# Tuning a minibinder against a DUF600 family protein

The target, a DUF600 family protein from Pseudonocardiaceae: MTAPRQPLNPVEQRALLDELTLLLLDALPAGWQQLVIEYKAIGRHIDVGVGVRTPDRGMQVWEPPTEAWRLLARLRKGMYGEGLGTWFSARYGIDAPDTFTIDYNWRNEPVWAPAPPPAEAYTDELRRFPRTDENIPDWFRAKLPADGETSDSSDR

The starting binder, 67 residues long: MYEYLLRRFLRIAEKIEDPEDKKELLRIIEEYKELLKKAKSKEERERLWIEFVLRARAFLAVYEEDQ

The predicted pose of the binder on its target:
Amino acid sequence: MTAPRQPLNPVEQRALLDELTLLLLDALPAGWQQLVIEYKAIGRHIDVGVGVRTPDRGMQVWEPPTEAWRLLARLRKGMYGEGLGTWFSARYGIDAPDTFTIDYNWRNEPVWAPAPPPAEAYTDELRRFPRTDENIPDWFRAKLPADGETSDSSDR
Amino acid sequence: MYEYLLRRFLRIAEKIEDPEDKKELLRIIEEYKELLKKAKSKEERERLWIEFVLRARAFLAVYEEDQ
């Protein structure tokens, strides 16, 4: 289990987001209008997308500073709620000059690219960020390996 | 160029101690090798390399944060 020793309160969550925003503003190329980061995680499977819009080129793939990923990982881990897990994906954006937004997805299957996580990622997610049964979405449960523990579904 | 990046990340994967984290980085590498085999243009290959680097570096940053 690698959940944080202490969850982040709202002030600490905002501090991480402010740190992320300042990091990105310092790195963004001249003339940028919009940054979008999609960060998706199931266990150790990490799926990311990053685009920066400029007037001349539209939306182009962009490599942020590597620290951006550490900050997002801290946020995800720090937002773990006992029995609730943590969010599966976040869409973070900045509109010039400095207005940021973030939207968290706690329950829906992320759109994966290029491919969905392997089955063991789902077991890994529940080991790292446990959820009570009622908080495990059906699409997530369907991805878990059937072997062993649940082969007889008294089912359910 | 492609070979250099792949070998660089393979060497990094070799140094990962946890077998499941090692396996995951290797999976990322293999996934993008397959995508690059299928790429039909120089522009698509360049996009795929950028995406590969993003994905691999995000994985490593998160792995290191968890250490």
């Amino acid at each position: 289990m690698t959940a944080p020793r202490q969850p982040l309160n709202p002030v600490e969550q905002r501090a991480l987001l402010d740190e992320l925003t300042l990091l990105l503003l310092d790195a963004l190329p001249a003339g940028w209008q919009q940054l979008v980061i999609e960060y998706k995680a199931i266990g150790r499977h990490i799926d990311v997308g990053v685009g920066v819009r400029t007037p001349d080129r539209g939306m182009q793939v962009w490599e942020p500073p590597t620290e951006a990923w550490r900050l997002l990982a801290r946020l995800r881990k720090g937002m773990y709620g006992e029995g609730l897990g943590t969010w599966f994906s976040a869409r973070y954006g900045i509109d010039a000059p400095d207005t940021f937004t973030i939207d968290y997805n706690w329950r829906n299957e992320p759109v994966w690219a290029p491919a969905p996580p392997p089955a063991e990622a789902y077991t890994d997610e529940l080991r790292r960020f446990p959820r009570t049964d009622e908080n495990i979405p059906d699409w997530f449960r369907a991805k878990l390996p059937a072997d062993g523990e649940t082969s007889d579904s008294s089912d359910r | 160029m492609y070979e250099y990046l792949l070998r660089r990340f393979l060497r990094i994967a070799e140094k990962i101690e946890d077998p499941e984290d090692k396996k995951e980085l290797l999976r990322i590498i293999e996934e993008y090798k397959e995508l690059l085999k299928k790429a039909k243009s120089k522009e698509e290959r360049e996009r795929l390399w950028i995406e590969f680097v993003l994905r691999a570096r995000a994985f490593l940053a998160v792995y290191e944060e968890d250490q």

The target's site centers on hydrophobic strand residues, including Ile46, Val48 and Val61, and on Trp69 in an adjoining helix. Around them lie basic Arg44, Arg70, Arg74 and Lys77, acidic Glu63 and Glu120, and a proline-rich loop. The binder's third helix covers the center, while its second meets the target's Arg44 and prolines.

All structures here are models, so every effect on binding is a prediction rather than a measurement. Each candidate is made from, and compared with, the best design so far, called the incumbent.

## Along the third helix

The first candidate puts phenylalanine in place of the binder's Leu54, and predicted binding is weaker. Leucine rests against target Val50 and Glu63; the ring also reaches Val48, Val61 and Pro64. However, the second helix loses contacts with target His45 and Pro114, suggesting that the added bulk disturbs the fit elsewhere.

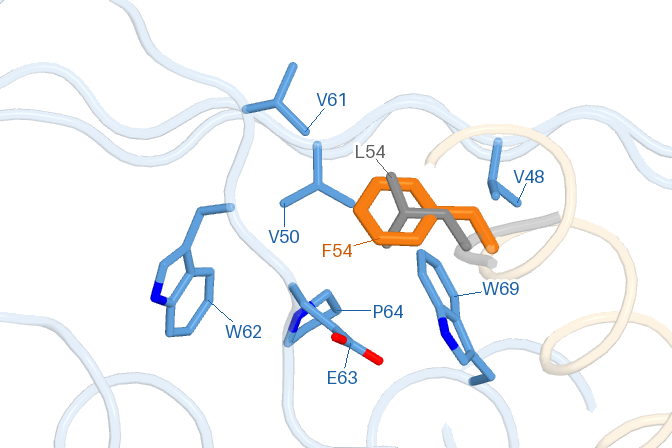
Phenylalanine (orange) in place of Leu54 (gray), with target residues in blue, including Val48, Val50, Val61 and Glu63. In every panel, a dashed line is a polar contact in that particular model; the text counts only contacts that most of the models share.

With isoleucine in place of Val62, predicted affinity decreases. Valine nestles among target Tyr39, Ile46 and Ala73, whereas isoleucine touches only the first two. Elsewhere, a salt bridge to target Arg128 forms and the hydrogen bond to His45 disappears. This niche may suit the smaller side chain.

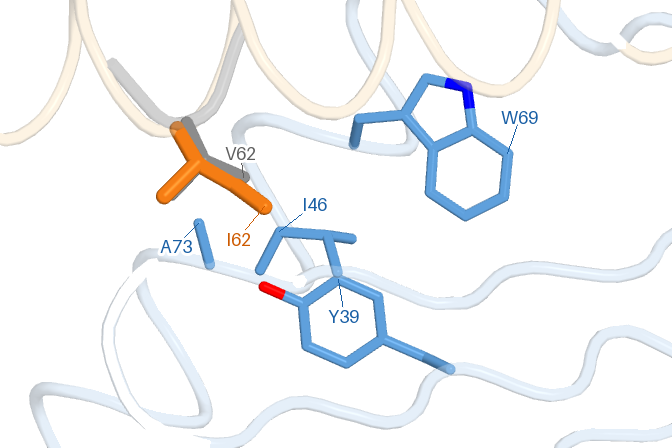
Isoleucine in place of Val62, near target Tyr39, Ile46, Trp69 and Ala73.

Lysine in place of Val53 leaves predicted binding about the same. Valine only grazes target Glu63, while lysine forms a salt bridge with it. The attraction may merely repay the cost of stripping water from both charges.

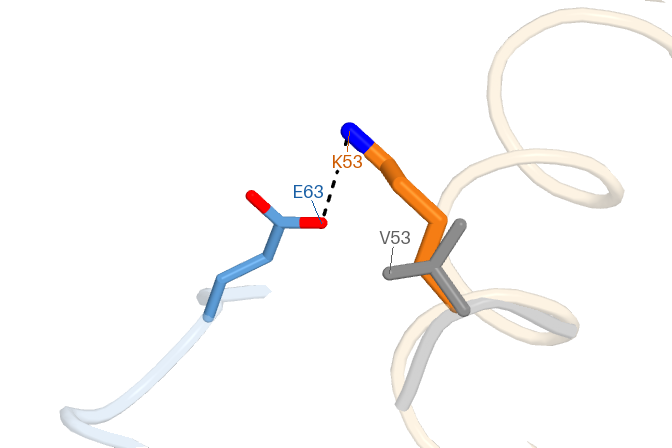
Lysine in place of Val53, beside target Glu63.

A candidate with aspartate in place of Glu64 ranks about level with the incumbent. The shorter acid gives up the salt bridge to target Arg70, while other contacts come and go. That bridge appears dispensable, and the starting design remains the incumbent.

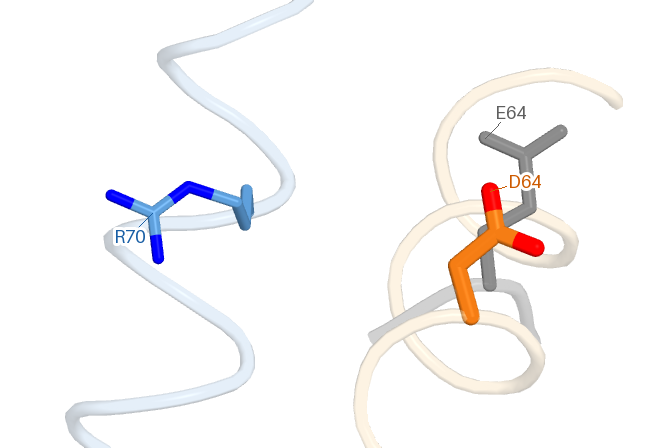
Aspartate in place of Glu64, with target Arg70.

## The charged flanks

Combining arginine in place of Glu24, alanine in place of Arg57 and arginine in place of Glu64 is predicted to impair binding greatly. On the second helix, Arg24 keeps the hydrogen bond to target His45 but lies against Arg44. On the third, Ala57 forfeits a salt bridge to target Glu63, and the binder's Arg64 faces target Arg70 with a like charge. Repulsion is a plausible cause, though the three effects cannot be separated.

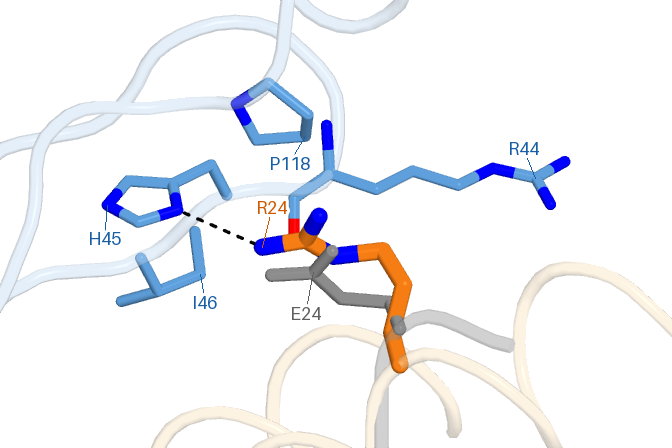
Arginine in place of Glu24, near target Arg44, His45, Ile46 and Pro118.

With only lysine in place of Glu24, predicted affinity is much lower. Lysine still touches target Arg44 but loses the hydrogen bond to His45. The binder shifts, and its Lys23 no longer pairs with target Glu120. A positive charge this near the target's Arg44 seems poorly tolerated.

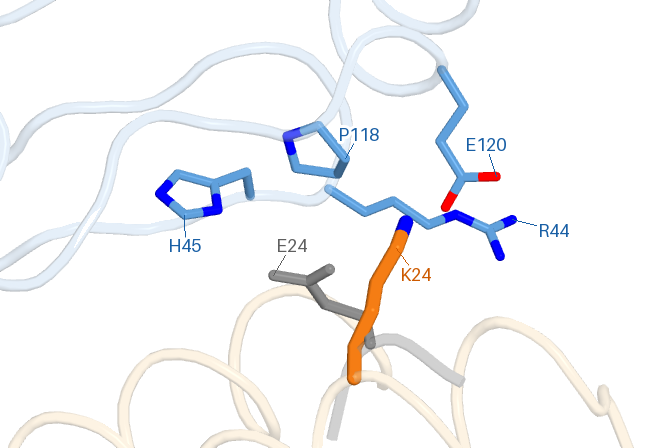
Lysine in place of Glu24, with target Arg44, His45, Pro118 and Glu120.

The next candidate carries lysine in place of Arg27, methionine in place of Leu54 and methionine in place of Glu65; it ranks far lower. The original residues meet, respectively, the target's Pro118, its Val50 and Glu63, and its Arg74. Methionine cannot reproduce the salt bridge to Arg74, but the binder has no reliable modeled position, so contacts cannot establish the cause.

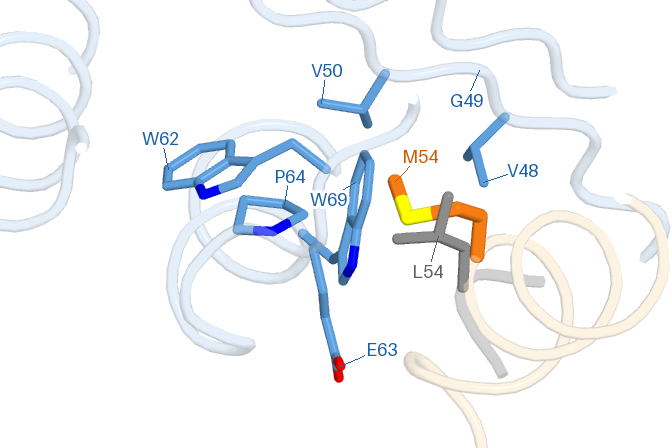
Methionine in place of Leu54, overlaid on the incumbent's pose near target Val50, Glu63 and Trp69.

## Facing the strands

Asparagine in place of Arg55, on the third helix, is predicted to improve binding. Arginine lies against target Asp47 and hydrogen-bonds to the backbone of Ile46; asparagine bonds to the backbone of Val48 instead. A short amide may satisfy the strand while sacrificing less flexibility than a long arginine. This candidate becomes the incumbent, carrying Asn55 forward.

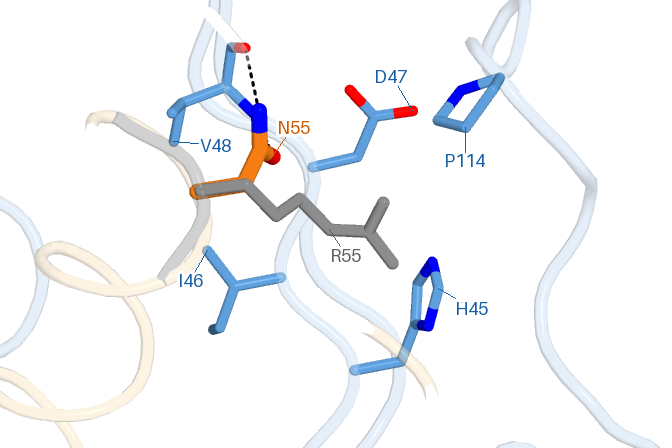
Asparagine in place of Arg55, alongside target Ile46, Asp47 and Val48.

Glycine in place of Arg57, isoleucine in place of Ala58 and asparagine in place of Glu65 together make predicted binding much weaker. The complex cannot be modeled with confidence, leaving only the old contacts as clues. The mutations remove the charges that pair with target Glu63 and Arg74, and add bulk where alanine fits against target Val48 and Trp69. Glycine may also loosen the helix.

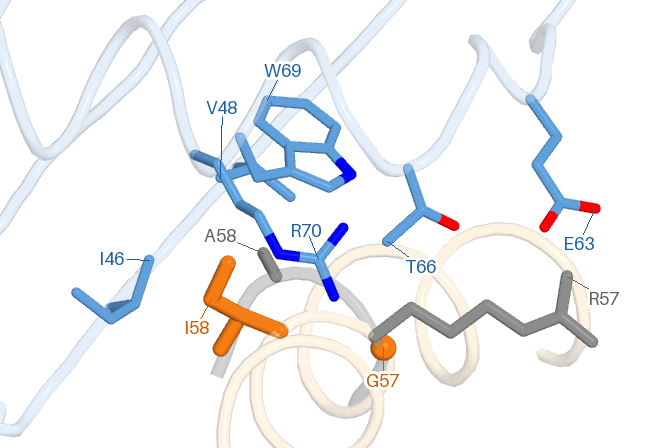
Isoleucine in place of Ala58 and glycine in place of Arg57, overlaid on the incumbent's pose near target Val48, Glu63 and Trp69.

With glutamine in place of Glu24, asparagine in place of Leu54 and methionine in place of Ala61, predicted affinity increases. Gln24 lets go of target His45 but stays against Arg44 without bringing a positive charge. Asn54 trades leucine's packing for a hydrogen bond to the backbone of target Trp62 and contact with Trp69. Met61 spreads across target Thr66, Trp69 and Arg70, where alanine reaches only Arg70. The binder's Ile50 also gains contact with target Trp62 and Glu63.

The backbone bond and broader packing could both help, but no mutation can be credited individually. All three join Asn55 in the new incumbent.

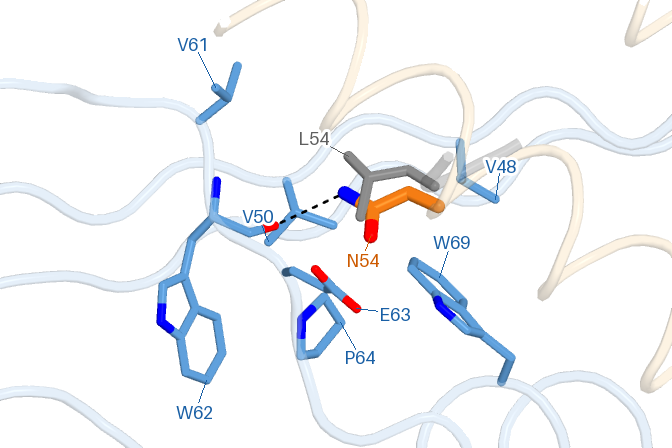
Asparagine in place of Leu54, among target Val50, Trp62, Glu63 and Trp69.

## Around target Val61, Glu63 and the proline-rich loop

Lysine in place of Arg57 leaves predicted affinity essentially unchanged. Both form a salt bridge with target Glu63 and touch Thr66. Lysine adds a hydrogen bond to that threonine without evident benefit, so either base seems adequate.

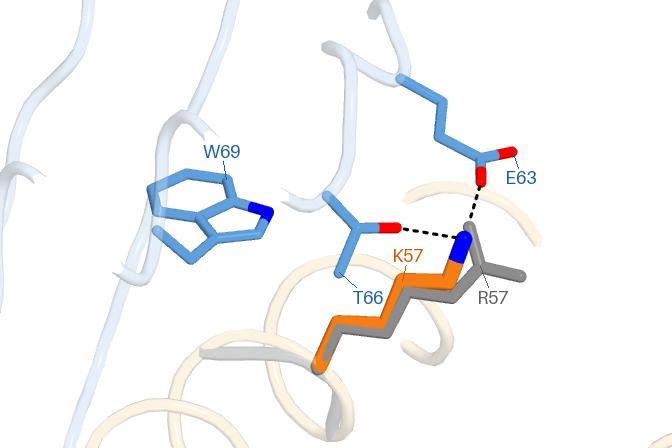
Lysine in place of Arg57, near target Glu63, Thr66 and Trp69.

With alanine in place of Arg47, on the third helix, predicted binding holds steady. Shortening the side chain nearly removes its contact with target Val61, which suggests that this contact contributes little.

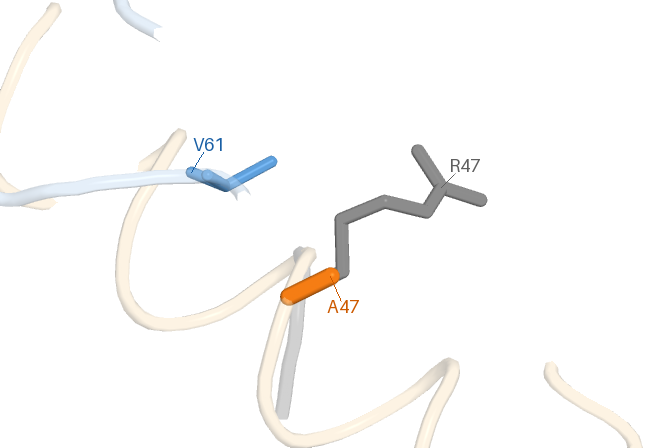
Alanine in place of Arg47, beside target Val61.

On the second helix, threonine in place of Glu31 ranks about the same as the incumbent. Glutamate skims target Pro114 and Ala115, while threonine settles against the proline. Meanwhile the binder's Glu51 leaves target Val61, possibly offsetting any gain.

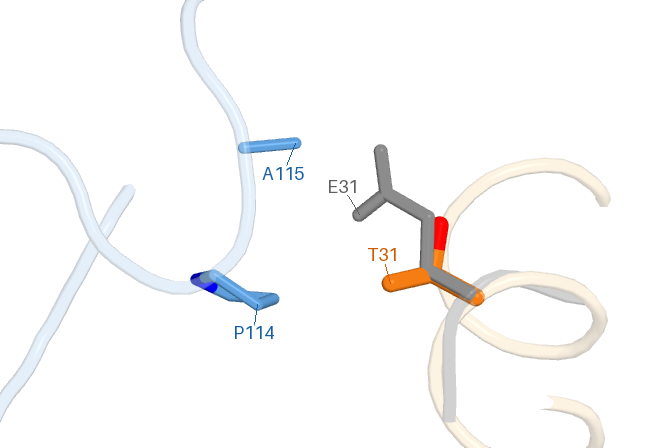
Threonine in place of Glu31, by target Pro114 and Ala115.

Another candidate has glycine in place of Glu30, isoleucine in place of Glu51 and lysine in place of Arg57, with little change in predicted affinity. Position 30 makes no lasting target contact either way, isoleucine keeps glutamate's contact with target Val61, and lysine preserves the bridge to Glu63. The binder's Tyr32 parts from target Pro114 without apparent net cost.

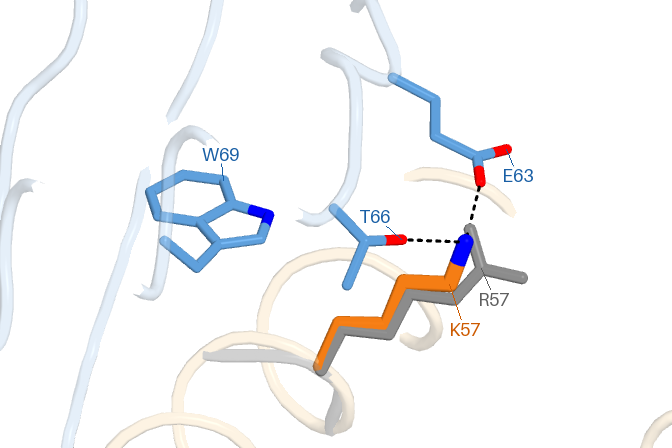
Lysine in place of Arg57 in this combination, with target Glu63, Thr66 and Trp69.

Given glycine in place of Glu20, threonine in place of Glu31 and lysine in place of Arg57, predicted binding stays similar. Glycine gives up most contact with target Arg44 but also removes a negative charge near target Glu120, effects that may cancel. Threonine only brushes target Pro114 here, and lysine retains the salt bridge. The incumbent stands.

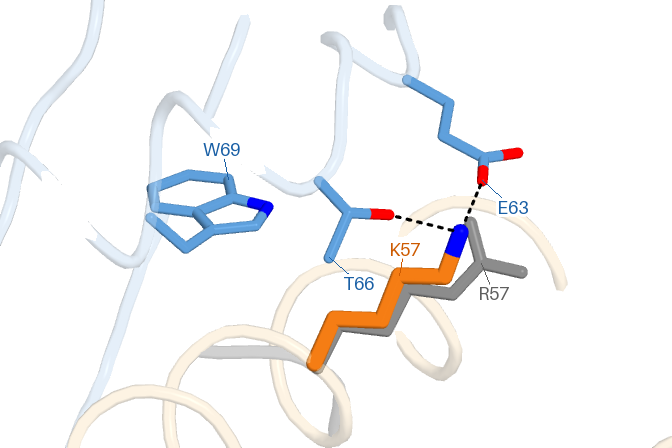
Lysine in place of Arg57, shown with the target's Glu63, Thr66 and Trp69.

With threonine in place of Glu31, threonine in place of Ile50 and lysine in place of Arg57, predicted affinity decreases sharply. No dependable binding arrangement emerges. Because the mutations at 31 and 57 are tolerated in earlier candidates, suspicion falls on position 50, although it is not tested alone. Smaller, polar threonine may fail to replace isoleucine's packing against target Val61, Trp62 and Glu63.

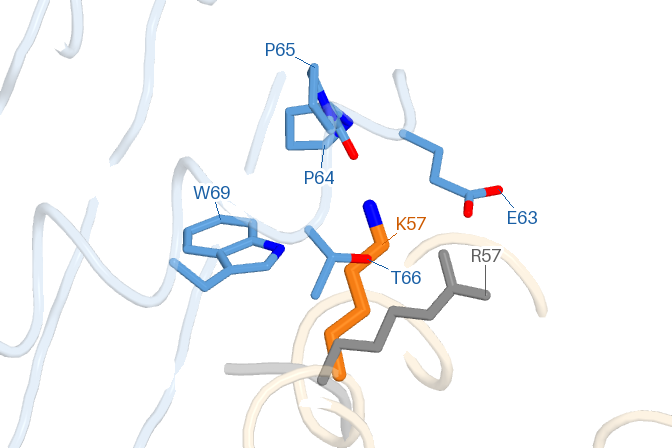
Lysine in place of Arg57, overlaid on the incumbent's pose near target Glu63, Thr66 and Trp69.

## The interface as a whole

The best design has glutamine in place of Glu24, asparagine in place of both Leu54 and Arg55, and methionine in place of Ala61. Its predicted binding is stronger than the starting design's, and its interface is modeled with confidence.

Its sequence: MYEYLLRRFLRIAEKIEDPEDKKQLLRIIEEYKELLKKAKSKEERERLWIEFVNNARAFLMVYEEDQ

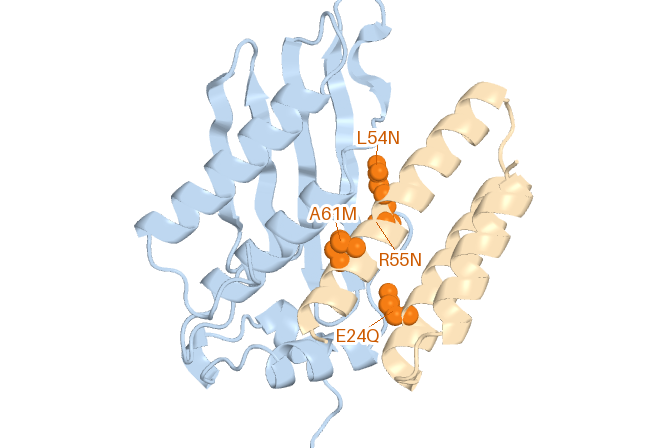
The final complex, with the target pale blue, the binder pale orange and side chains that differ from the start as orange spheres.

The predictions favor a binder whose third helix combines hydrophobic packing with short amides that hydrogen-bond to the target's backbone. Asn55 has the clearest support; Asn54 and Met61 are favored as a set with Gln24. Around them, the models support keeping hydrophobic Ile50, small Ala58 and compact Val62, with arginine or lysine at 57 and an acid at 65 to meet the target's charges. The case for needing those side chains at 50, 57, 58 and 65 rests on combined mutations.

On the second helix, the predictions favor glutamate or glutamine at 24 and argue against a positive charge there. They also disfavor an aromatic ring at 54 and extra bulk at 62. Binder positions 31, 47 and 53 tolerate the substitutions tried, and added contacts at 31 or 53 do not by themselves raise predicted affinity.